# Side-chain edits in a minibinder against a SleB domain protein

The target is a cell wall hydrolase SleB domain-containing protein from Caudoviricetes.

Target sequence: MFVEAILWLSLNVHHESRGEPFECQVAVAEVTMRRVDSSYYPSTVKDVVLQPKQFSWTIGKENPADHSIITFTDALAALEGYSNYLSGNTITSTELHYARKEVDNYWTRKMHKTYACGNHQFYDNGGRP

Starting binder sequence: MRRDRRRRRRRRRRRRRSLAMLDKLIRIMRSWYAEQQSGGGSESFYQQLLSFMLDMLEAIERA

Computed backbone of the complex, before any changes:
């Protein structure tokens, strides 16, 4: 569902990139859509966002679909990321992962650092998760 | 079984149409956002704008 996809994308943008530059918010939306398009991930935006252990803001929430918190900027970034991904005119390329720049763990050490914006570092693993 | 080639062609045509309408919506929203930043938008105004966006997305989906 097109509307449902945009609402879930907006929620993920809100929680994952709050306080980041607008281009970072768009990049988060692009990565979310790239996961939806990948055979390694669920095929809807909702299921990608709610995938266990992927987005910590979803843990323990009684109502993760609380649309009242979505700002106009969240929705605009979600729409731009969605449109960018479908057209192929993305600011990210193959990335399926990101973390804050200070995060240092096994996968951030093994994957390739690529796009960066604000406090986010994006990572590529050859198109694999 | 292999994927249906007709199903892929239908998705590409629908995708192109949706992208064109979505691009128009994004341009309208950017224009409204820029205009309202200079005027100091209210919470009520931004909620109305979000509601308008959702209505337009539903219309695009039905088209």
């Amino acid at each position: 569902m097109f509307v449902e996809a945009i609402l879930w994308l907006s929620l993920n943008v809100h929680h994952e990139s709050r306080g980041e530059p607008f281009e970072c918010q768009v990049a988060v939306a692009e990565v979310t859509m790239r996961r939806v398009d990948s055979s390694y991930y669920p095929s809807t935006v909702k299921d990608v966002v709610l995938q266990p252990k992927q987005f910590s803001w979803t843990i323990g929430k009684e109502n993760p679909a609380d649309h009242s918190i979505i700002t106009f900027t969240d929705a605009l970034a979600a729409l731009e990321g969605y449109s960018n991904y479908l057209s192929g005119n993305t600011i990210t390329s193959t990335e399926l992962h990101y973390a804050r720049k200070e995060v240092d763990n096994y996968w951030t050490r093994k994957m390739h650092k690529t796009y960066a914006c604000g406090n986010h570092q994006f990572y590529d693993n050859g198109g694999r998760p | 079984m292999r994927r249906d080639r007709r199903r892929r062609r239908r998705r590409r045509r629908r995708r192109r149409r949706s992208l064109a309408m979505l691009d128009k919506l994004i341009r309208i929203m950017r224009s409204w956002y820029a205009e309202q930043q200079s005027g100091g938008g209210s919470e009520s105004f931004y909620q109305q704008l979000l509601s308008f966006m959702l209505d337009m997305l539903e219309a695009i989906e039905r088209a």

All structures and binding effects described here come from computation, not measurement.

## The edges of the interface

Round 1 puts asparagine in place of the binder's Arg30 and methionine in place of its Glu58. Following these edits, the target is predicted to be bound worse than by the parent sequence, here the starting binder. In the parent, Arg30 on helix 1 lies against target Leu76 and forms a salt bridge with target Glu80, while Glu58 on helix 2 touches target Val3. A short, neutral asparagine cannot keep that salt bridge, which may explain the decline. However, the variant has no reliable modelled pose, and the two edits cannot be separated. Both are dropped.

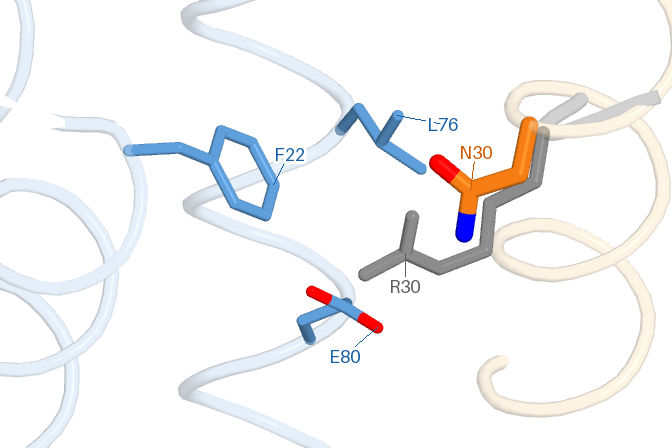
Asparagine in place of Arg30, laid onto the parent's pose near target Phe22, Leu76 and Glu80, with the old side chain gray, the new one orange and target residues blue. The close-ups each come from a single predicted structure, whose polar contacts are dashed; the discussion ignores those that don't recur across predictions.

Round 2 tests methionine in place of Arg15 and tyrosine in place of Leu50. With these edits in the binder, predicted binding stays about level. Arg15 rests on target Leu86 and hydrogen bonds to its backbone. Met15 gives up the bond but contacts target Phe2, Tyr82 and Leu86, and Tyr50 meets target Ile70 as the leucine does. Arginines near the binder's N-terminus pick up target Asp37 and Ser43, while binder Leu22 loses target Phe2. Gains and losses may cancel, and the parent is retained.

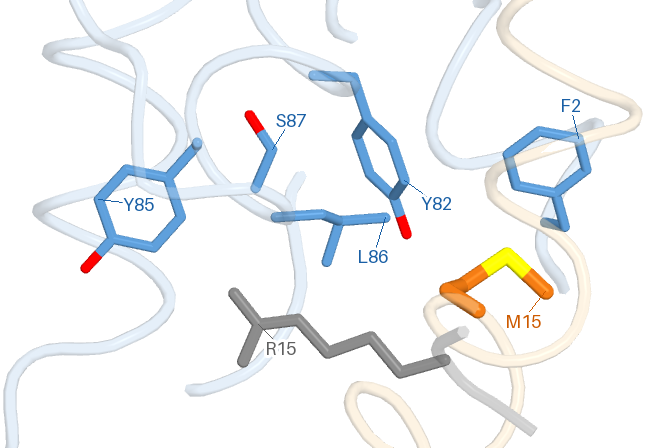
Methionine in place of Arg15, with target Phe2, Tyr82 and Leu86.

## The hydrophobic centre and its surroundings

Round 3 introduces valine in place of Leu57. Next to the parent sequence, this variant is predicted to bind worse. Leu57 extends from helix 2 into a nonpolar cluster formed by target Phe2, Ile6 and Leu79. Valine is also nonpolar, but it is shorter and branches close to the backbone, so it probably fits the cluster less well. The variant cannot be placed on the target with confidence and is discarded.

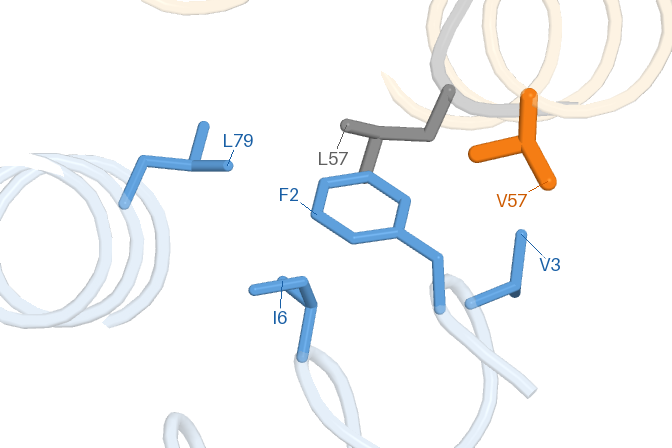
Valine in place of Leu57, with target Phe2, Val3, Ile6 and Leu79.

Round 4 uses isoleucine in place of Tyr46. After this edit, the target is expected to be bound less well than by the parent. Tyr46, on helix 2, sits against the ring of target Phe72. Isoleucine offers neither the same reach nor an aromatic face, a plausible cause, although its position in the complex is uncertain. The tyrosine stays.

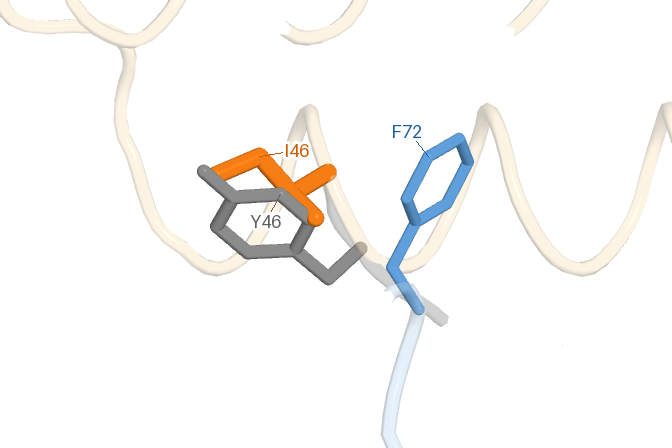
Isoleucine in place of Tyr46, with target Phe72.

Round 5 combines methionine in place of Leu22 with alanine in place of Leu25. When both edits are made, computed binding goes down. In the parent, Leu22 nestles against target Phe2, Leu79 and Tyr82, whereas Leu25 only grazes Leu79. No dependable pose emerges for the variant, so this round cannot show which helix 1 edit is responsible. The pair is set aside.

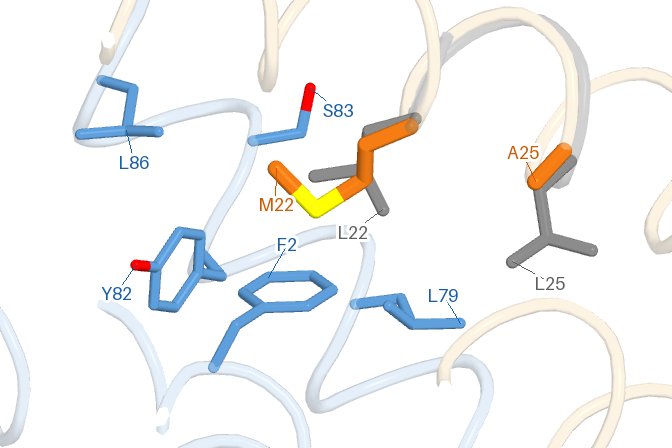
Methionine in place of Leu22 and alanine in place of Leu25, with target Phe2, Leu79 and Tyr82.

Round 6 brings glutamate in place of Arg15, phenylalanine in place of Leu19, glutamate in place of Leu57 and isoleucine in place of Glu58. Compared with the parent sequence, the variant is modelled to bind worse. The edits alter the binder's contacts with target Ser83, Leu86 and Ser87 at one end and with the region around target Phe2 and Val3 at the other. A carboxylate among the nonpolar neighbours of position 57 is a likely liability, since burying a charge strips it of water. With the pose unresolved, no single edit can be blamed, and none is kept.

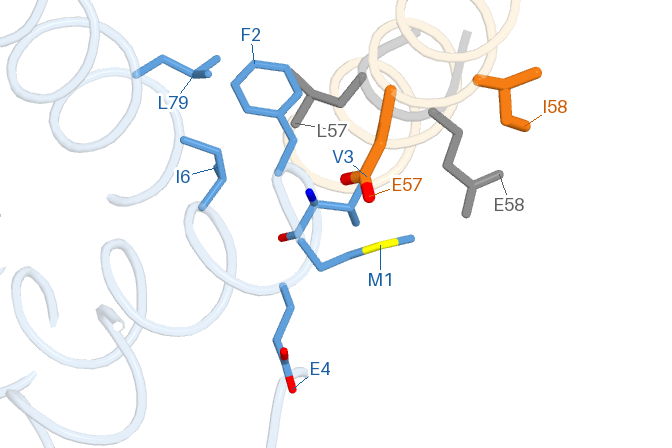
Glutamate in place of Leu57 and isoleucine in place of Glu58, laid onto the parent's pose near target Phe2, Val3, Ile6 and Leu79.

Round 7 has tryptophan in place of Arg15, glycine in place of Met29, valine in place of Leu54 and glutamate in place of Leu57. Following these edits, the target is predicted to be held more weakly than by the parent. Met29 normally covers target Phe72 and Leu79, and Leu54 meets target Leu7. Glycine removes a side chain and tends to loosen a helix, valine shortens another, and position 57 again carries a charge. Any of these could contribute, but the variant yields no trustworthy complex, and the parent stands.

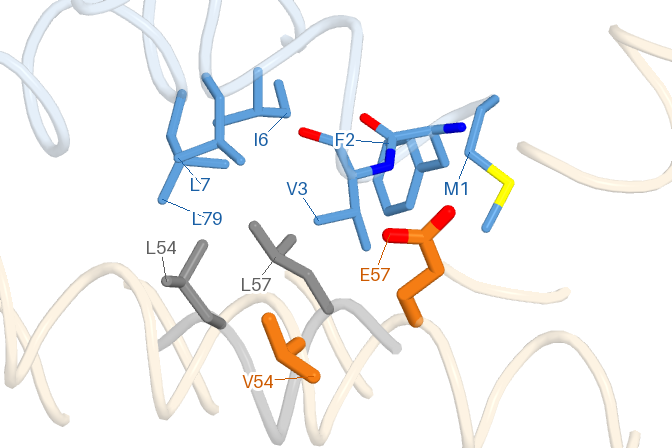
Glutamate in place of Leu57 and valine in place of Leu54, laid onto the parent's pose near target Phe2, Ile6, Leu7 and Leu79.

Round 8 pairs phenylalanine in place of Leu57 with arginine in place of Glu58. With this pair in the binder, expected binding falls. Phenylalanine preserves the nonpolar character of position 57, but its rigid ring may crowd target Phe2, Ile6 and Leu79. Arginine also reverses the charge beside target Val3. The pose is again uncertain and the effects are confounded, so both edits are dropped.

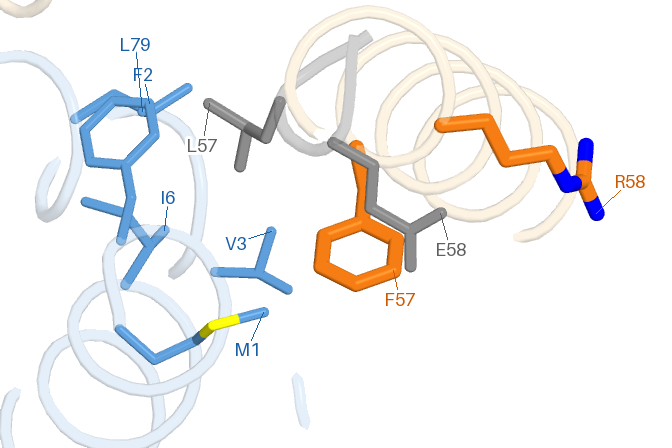
Phenylalanine in place of Leu57 and arginine in place of Glu58, laid onto the parent's pose near target Phe2, Val3, Ile6 and Leu79.

## Around target Phe72

Round 9 places asparagine in place of Tyr33. Next to the parent sequence, this variant is predicted to bind about equally well. Both side chains reach from helix 1 to target Phe72. Because a small polar residue can stand in for the ring, aromatic character seems unnecessary at this position. The edit is not carried forward.

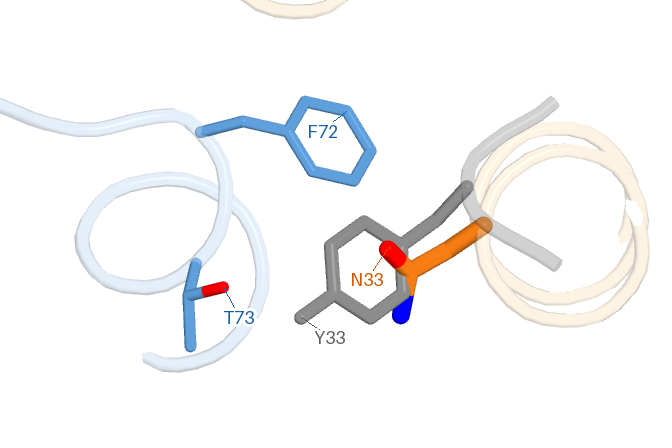
Asparagine in place of Tyr33, with target Phe72 and Thr73.

Round 10 tries methionine in place of Leu49. After this edit, the target is expected to be bound about as well as by the parent. Met49 keeps the leucine's contact with target Phe72, consistent with a conservative nonpolar exchange. Binder Arg15 no longer rests on target Leu86, and binder Leu50 leaves target Ile70, without evident cost. The parent is unchanged.

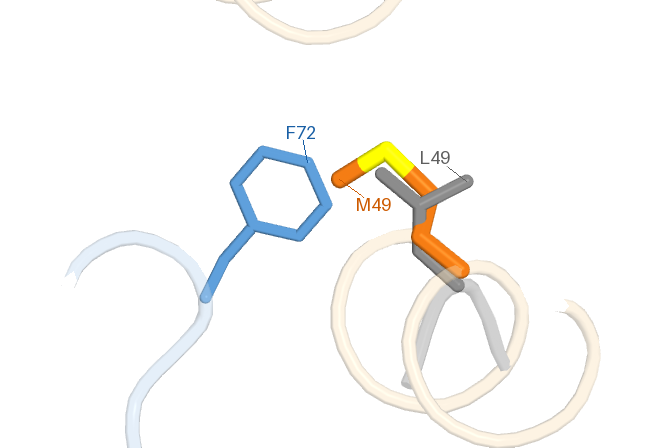
Methionine in place of Leu49, with target Phe72.

## The face of helix 1

Round 11 makes a single edit, methionine in place of Leu22. With it, predicted binding rises sharply. Met22 contacts the same target residues as the leucine: Phe2, Leu79 and Tyr82. Elsewhere, binder Arg30 gains target Phe22 and binder Glu61 gains target Val3. The contacts alone do not explain so large an effect, but the flexible, unbranched methionine may settle better between the aromatic rings and let the whole binder seat more closely. This variant becomes the parent sequence. The result also points to alanine at position 25 as the problem in round 5, despite Leu25's marginal contact.

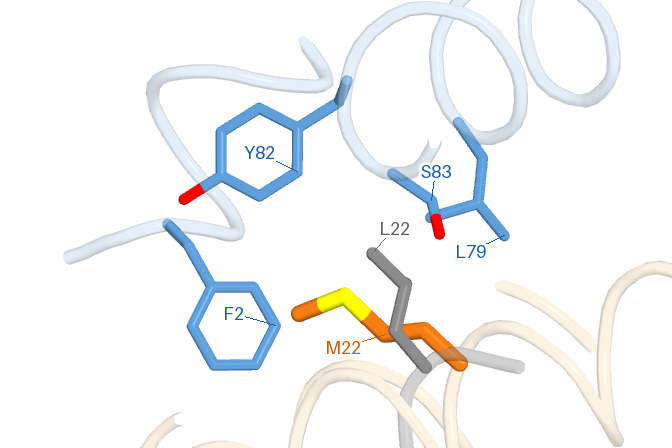
Methionine in place of Leu22, with target Phe2, Leu79, Tyr82 and Ser83.

Round 12 sets arginine in place of Met22 and arginine in place of Leu57. Compared with the new parent, the variant is computed to bind far worse. Both original side chains bear on target Phe2 and Leu79, from opposite binder helices. Two positive charges in this greasy patch would probably be costly to bury and could repel each other. No credible pose is found, and the edits are discarded.

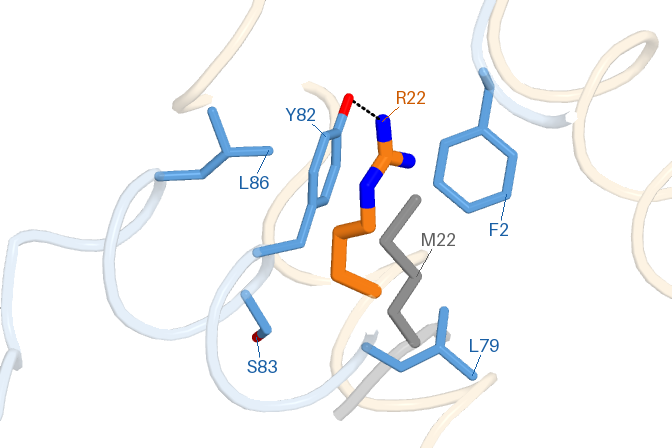
Arginine in place of Met22, with target Phe2, Leu79 and Tyr82.

Round 13 combines valine in place of Ile26, threonine in place of Trp32, methionine in place of Tyr33 and alanine in place of Leu49. Following these edits, the target is predicted to be bound better than by the parent. Val26 retains target Leu79 and Glu80, Ala49 retains target Phe72, and position 32 makes no lasting target contact with either side chain. Met33 spreads beyond the tyrosine's contact with Phe72 to reach target Phe22 and Leu76. That wider nonpolar coverage may help, but no variant isolates it. All four edits enter the parent sequence.

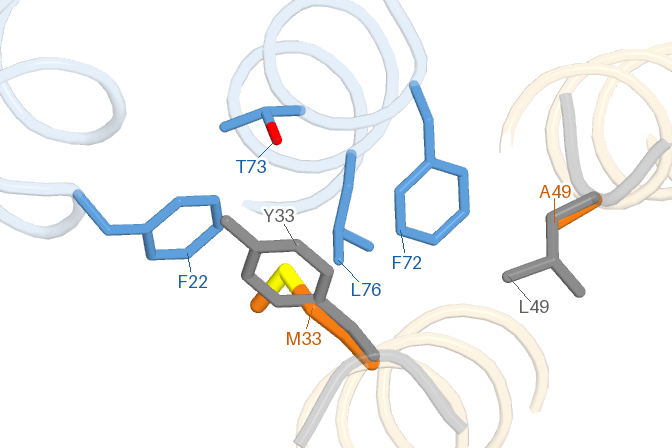
Methionine in place of Tyr33 and alanine in place of Leu49, with target Phe22, Phe72 and Leu76.

## The rim of the hydrophobic patch

Round 14 introduces alanine in place of Leu19. When this edit is made, modelled binding goes down. Both residues touch target Leu86, but alanine presents much less surface. Binder Ser18 gains target Phe2 and Met22 gains target Ser83, while binder Met29, Leu50 and Glu61 lose target Leu76, Phe72 and Val3, respectively. This pattern suggests that the binder shifts toward the space left by the leucine and loosens elsewhere. Leu19 is retained.

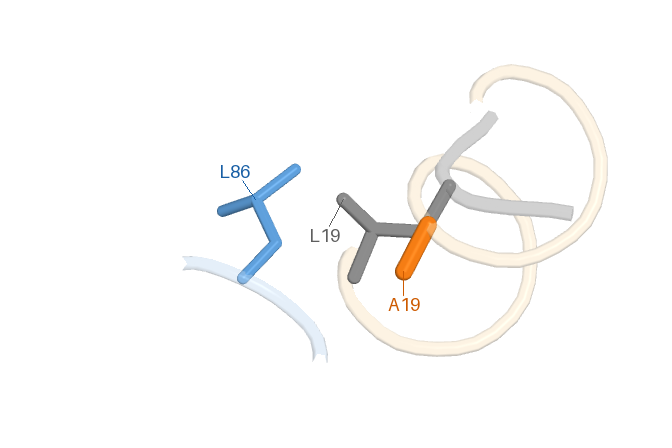
Alanine in place of Leu19, with target Leu86.

Round 15 tests tryptophan in place of Glu61. Next to the parent sequence, this variant is predicted to bind far worse. Glu61, near the end of helix 2, hydrogen bonds to the backbone of target Met1 and Phe2 and lies against both residues and Val3. Trp61 keeps only the contact with Phe2, and binder Ile60 loses its own contact with that ring. A carboxylate can accept hydrogen bonds from exposed backbone amino groups, whereas tryptophan's side chain cannot, which likely accounts for much of the loss. The glutamate stays.

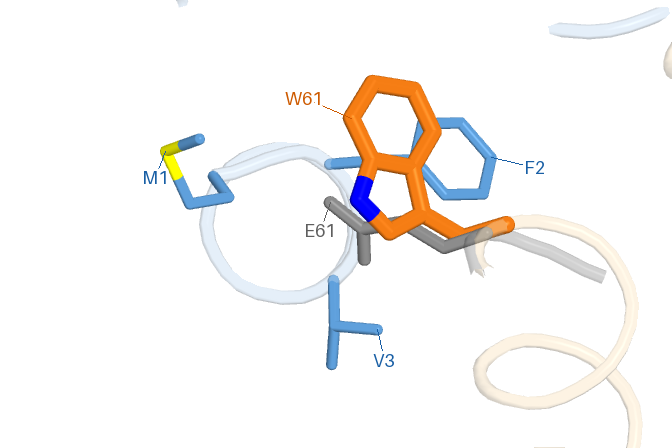
Tryptophan in place of Glu61, with target Met1, Phe2 and Val3.

Round 16 returns to isoleucine in place of Tyr46, now in the current parent. After this edit, the target is expected to be bound much more weakly. Where the tyrosine rests firmly on target Phe72, isoleucine scarcely reaches it. Binder Met29 also loses target Leu76, and Arg30 no longer lies against target Phe22 and Glu80. Together with round 4, this suggests that the tyrosine ring helps brace this end of the interface. The edit is dropped.

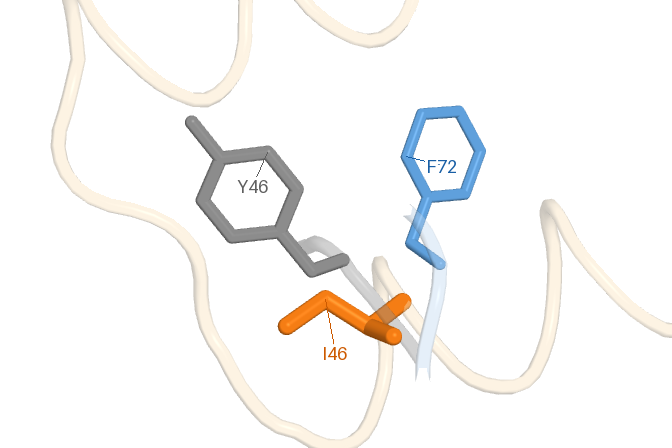
Isoleucine in place of Tyr46, with target Phe72.

Round 17 pairs glutamine in place of Asp23 with lysine in place of Leu50. With these edits in the binder, predicted binding goes up. Asp23 only brushes target Ser83, and Gln23 brushes Ser83 and Ser87. Leu50 touches target Phe72 in this parent, whereas Lys50 runs along target Ile70, Thr71 and Phe72 and hydrogen bonds to the Ile70 backbone. Lysine plausibly suits this loop edge by combining a nonpolar stem with a polar tip. Binder Leu19 also regains Ser83 and Ser87, while Arg30 loses target Leu76. The two edits cannot be credited separately, and both are kept.

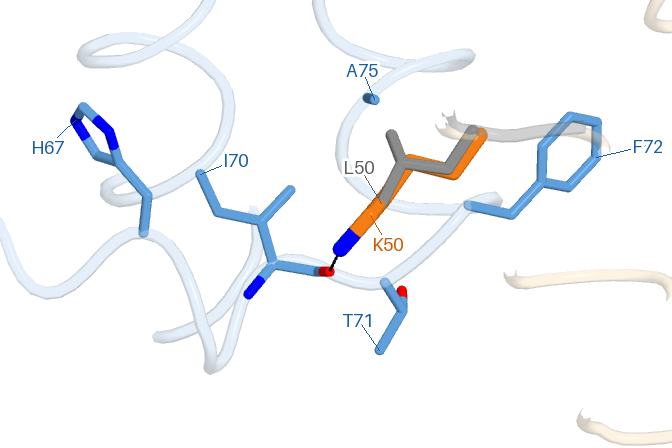
Lysine in place of Leu50, with target His67, Ile70, Thr71, Phe72 and Ala75.

## What the target wants from a binder

The best design overall carries the edits from rounds 11, 13 and 17. It has a confidently modelled interface and is predicted to bind far better than the starting binder.

Final binder sequence: MRRDRRRRRRRRRRRRRSLAMMQKLVRIMRSTMAEQQSGGGSESFYQQAKSFMLDMLEAIERA

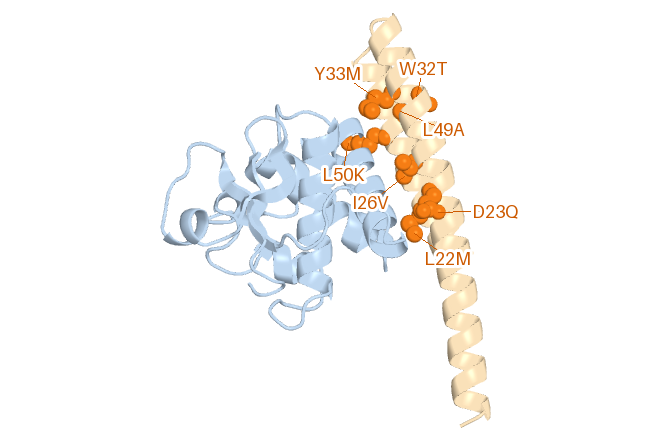
The final complex, with the target pale blue, the binder pale orange and side chains that differ from the start shown as orange spheres.

The predictions favor a well-fitted nonpolar centre over target Phe2, Ile6, Leu79 and Tyr82, with methionine at binder position 22 and leucine at 57. Leu19 and Leu25 appear to support this centre from helix 1. Around target Phe72 and Leu76, they favor Tyr46 alongside methionines at binder positions 29, 33 and 53, although Met53 is never varied. Positions 33 and 49 tolerate smaller side chains.

At the rim, the predictions favor polar groups with specific partners. The clearest case is binder Glu61 at the backbone of target Met1 and Phe2. Binder Lys50 at the backbone of target Ile70 and binder Arg30 paired with target Glu80 have weaker support, because their edits come only in combination with others.

The predictions argue against charges in the nonpolar centre, against changing the size or shape of Leu57, and against trimming Leu19 or Leu25 to alanine. They most strongly disfavor arginines at both 22 and 57, isoleucine in place of the Tyr46 ring, and a bulky tryptophan where Glu61 meets the target's backbone.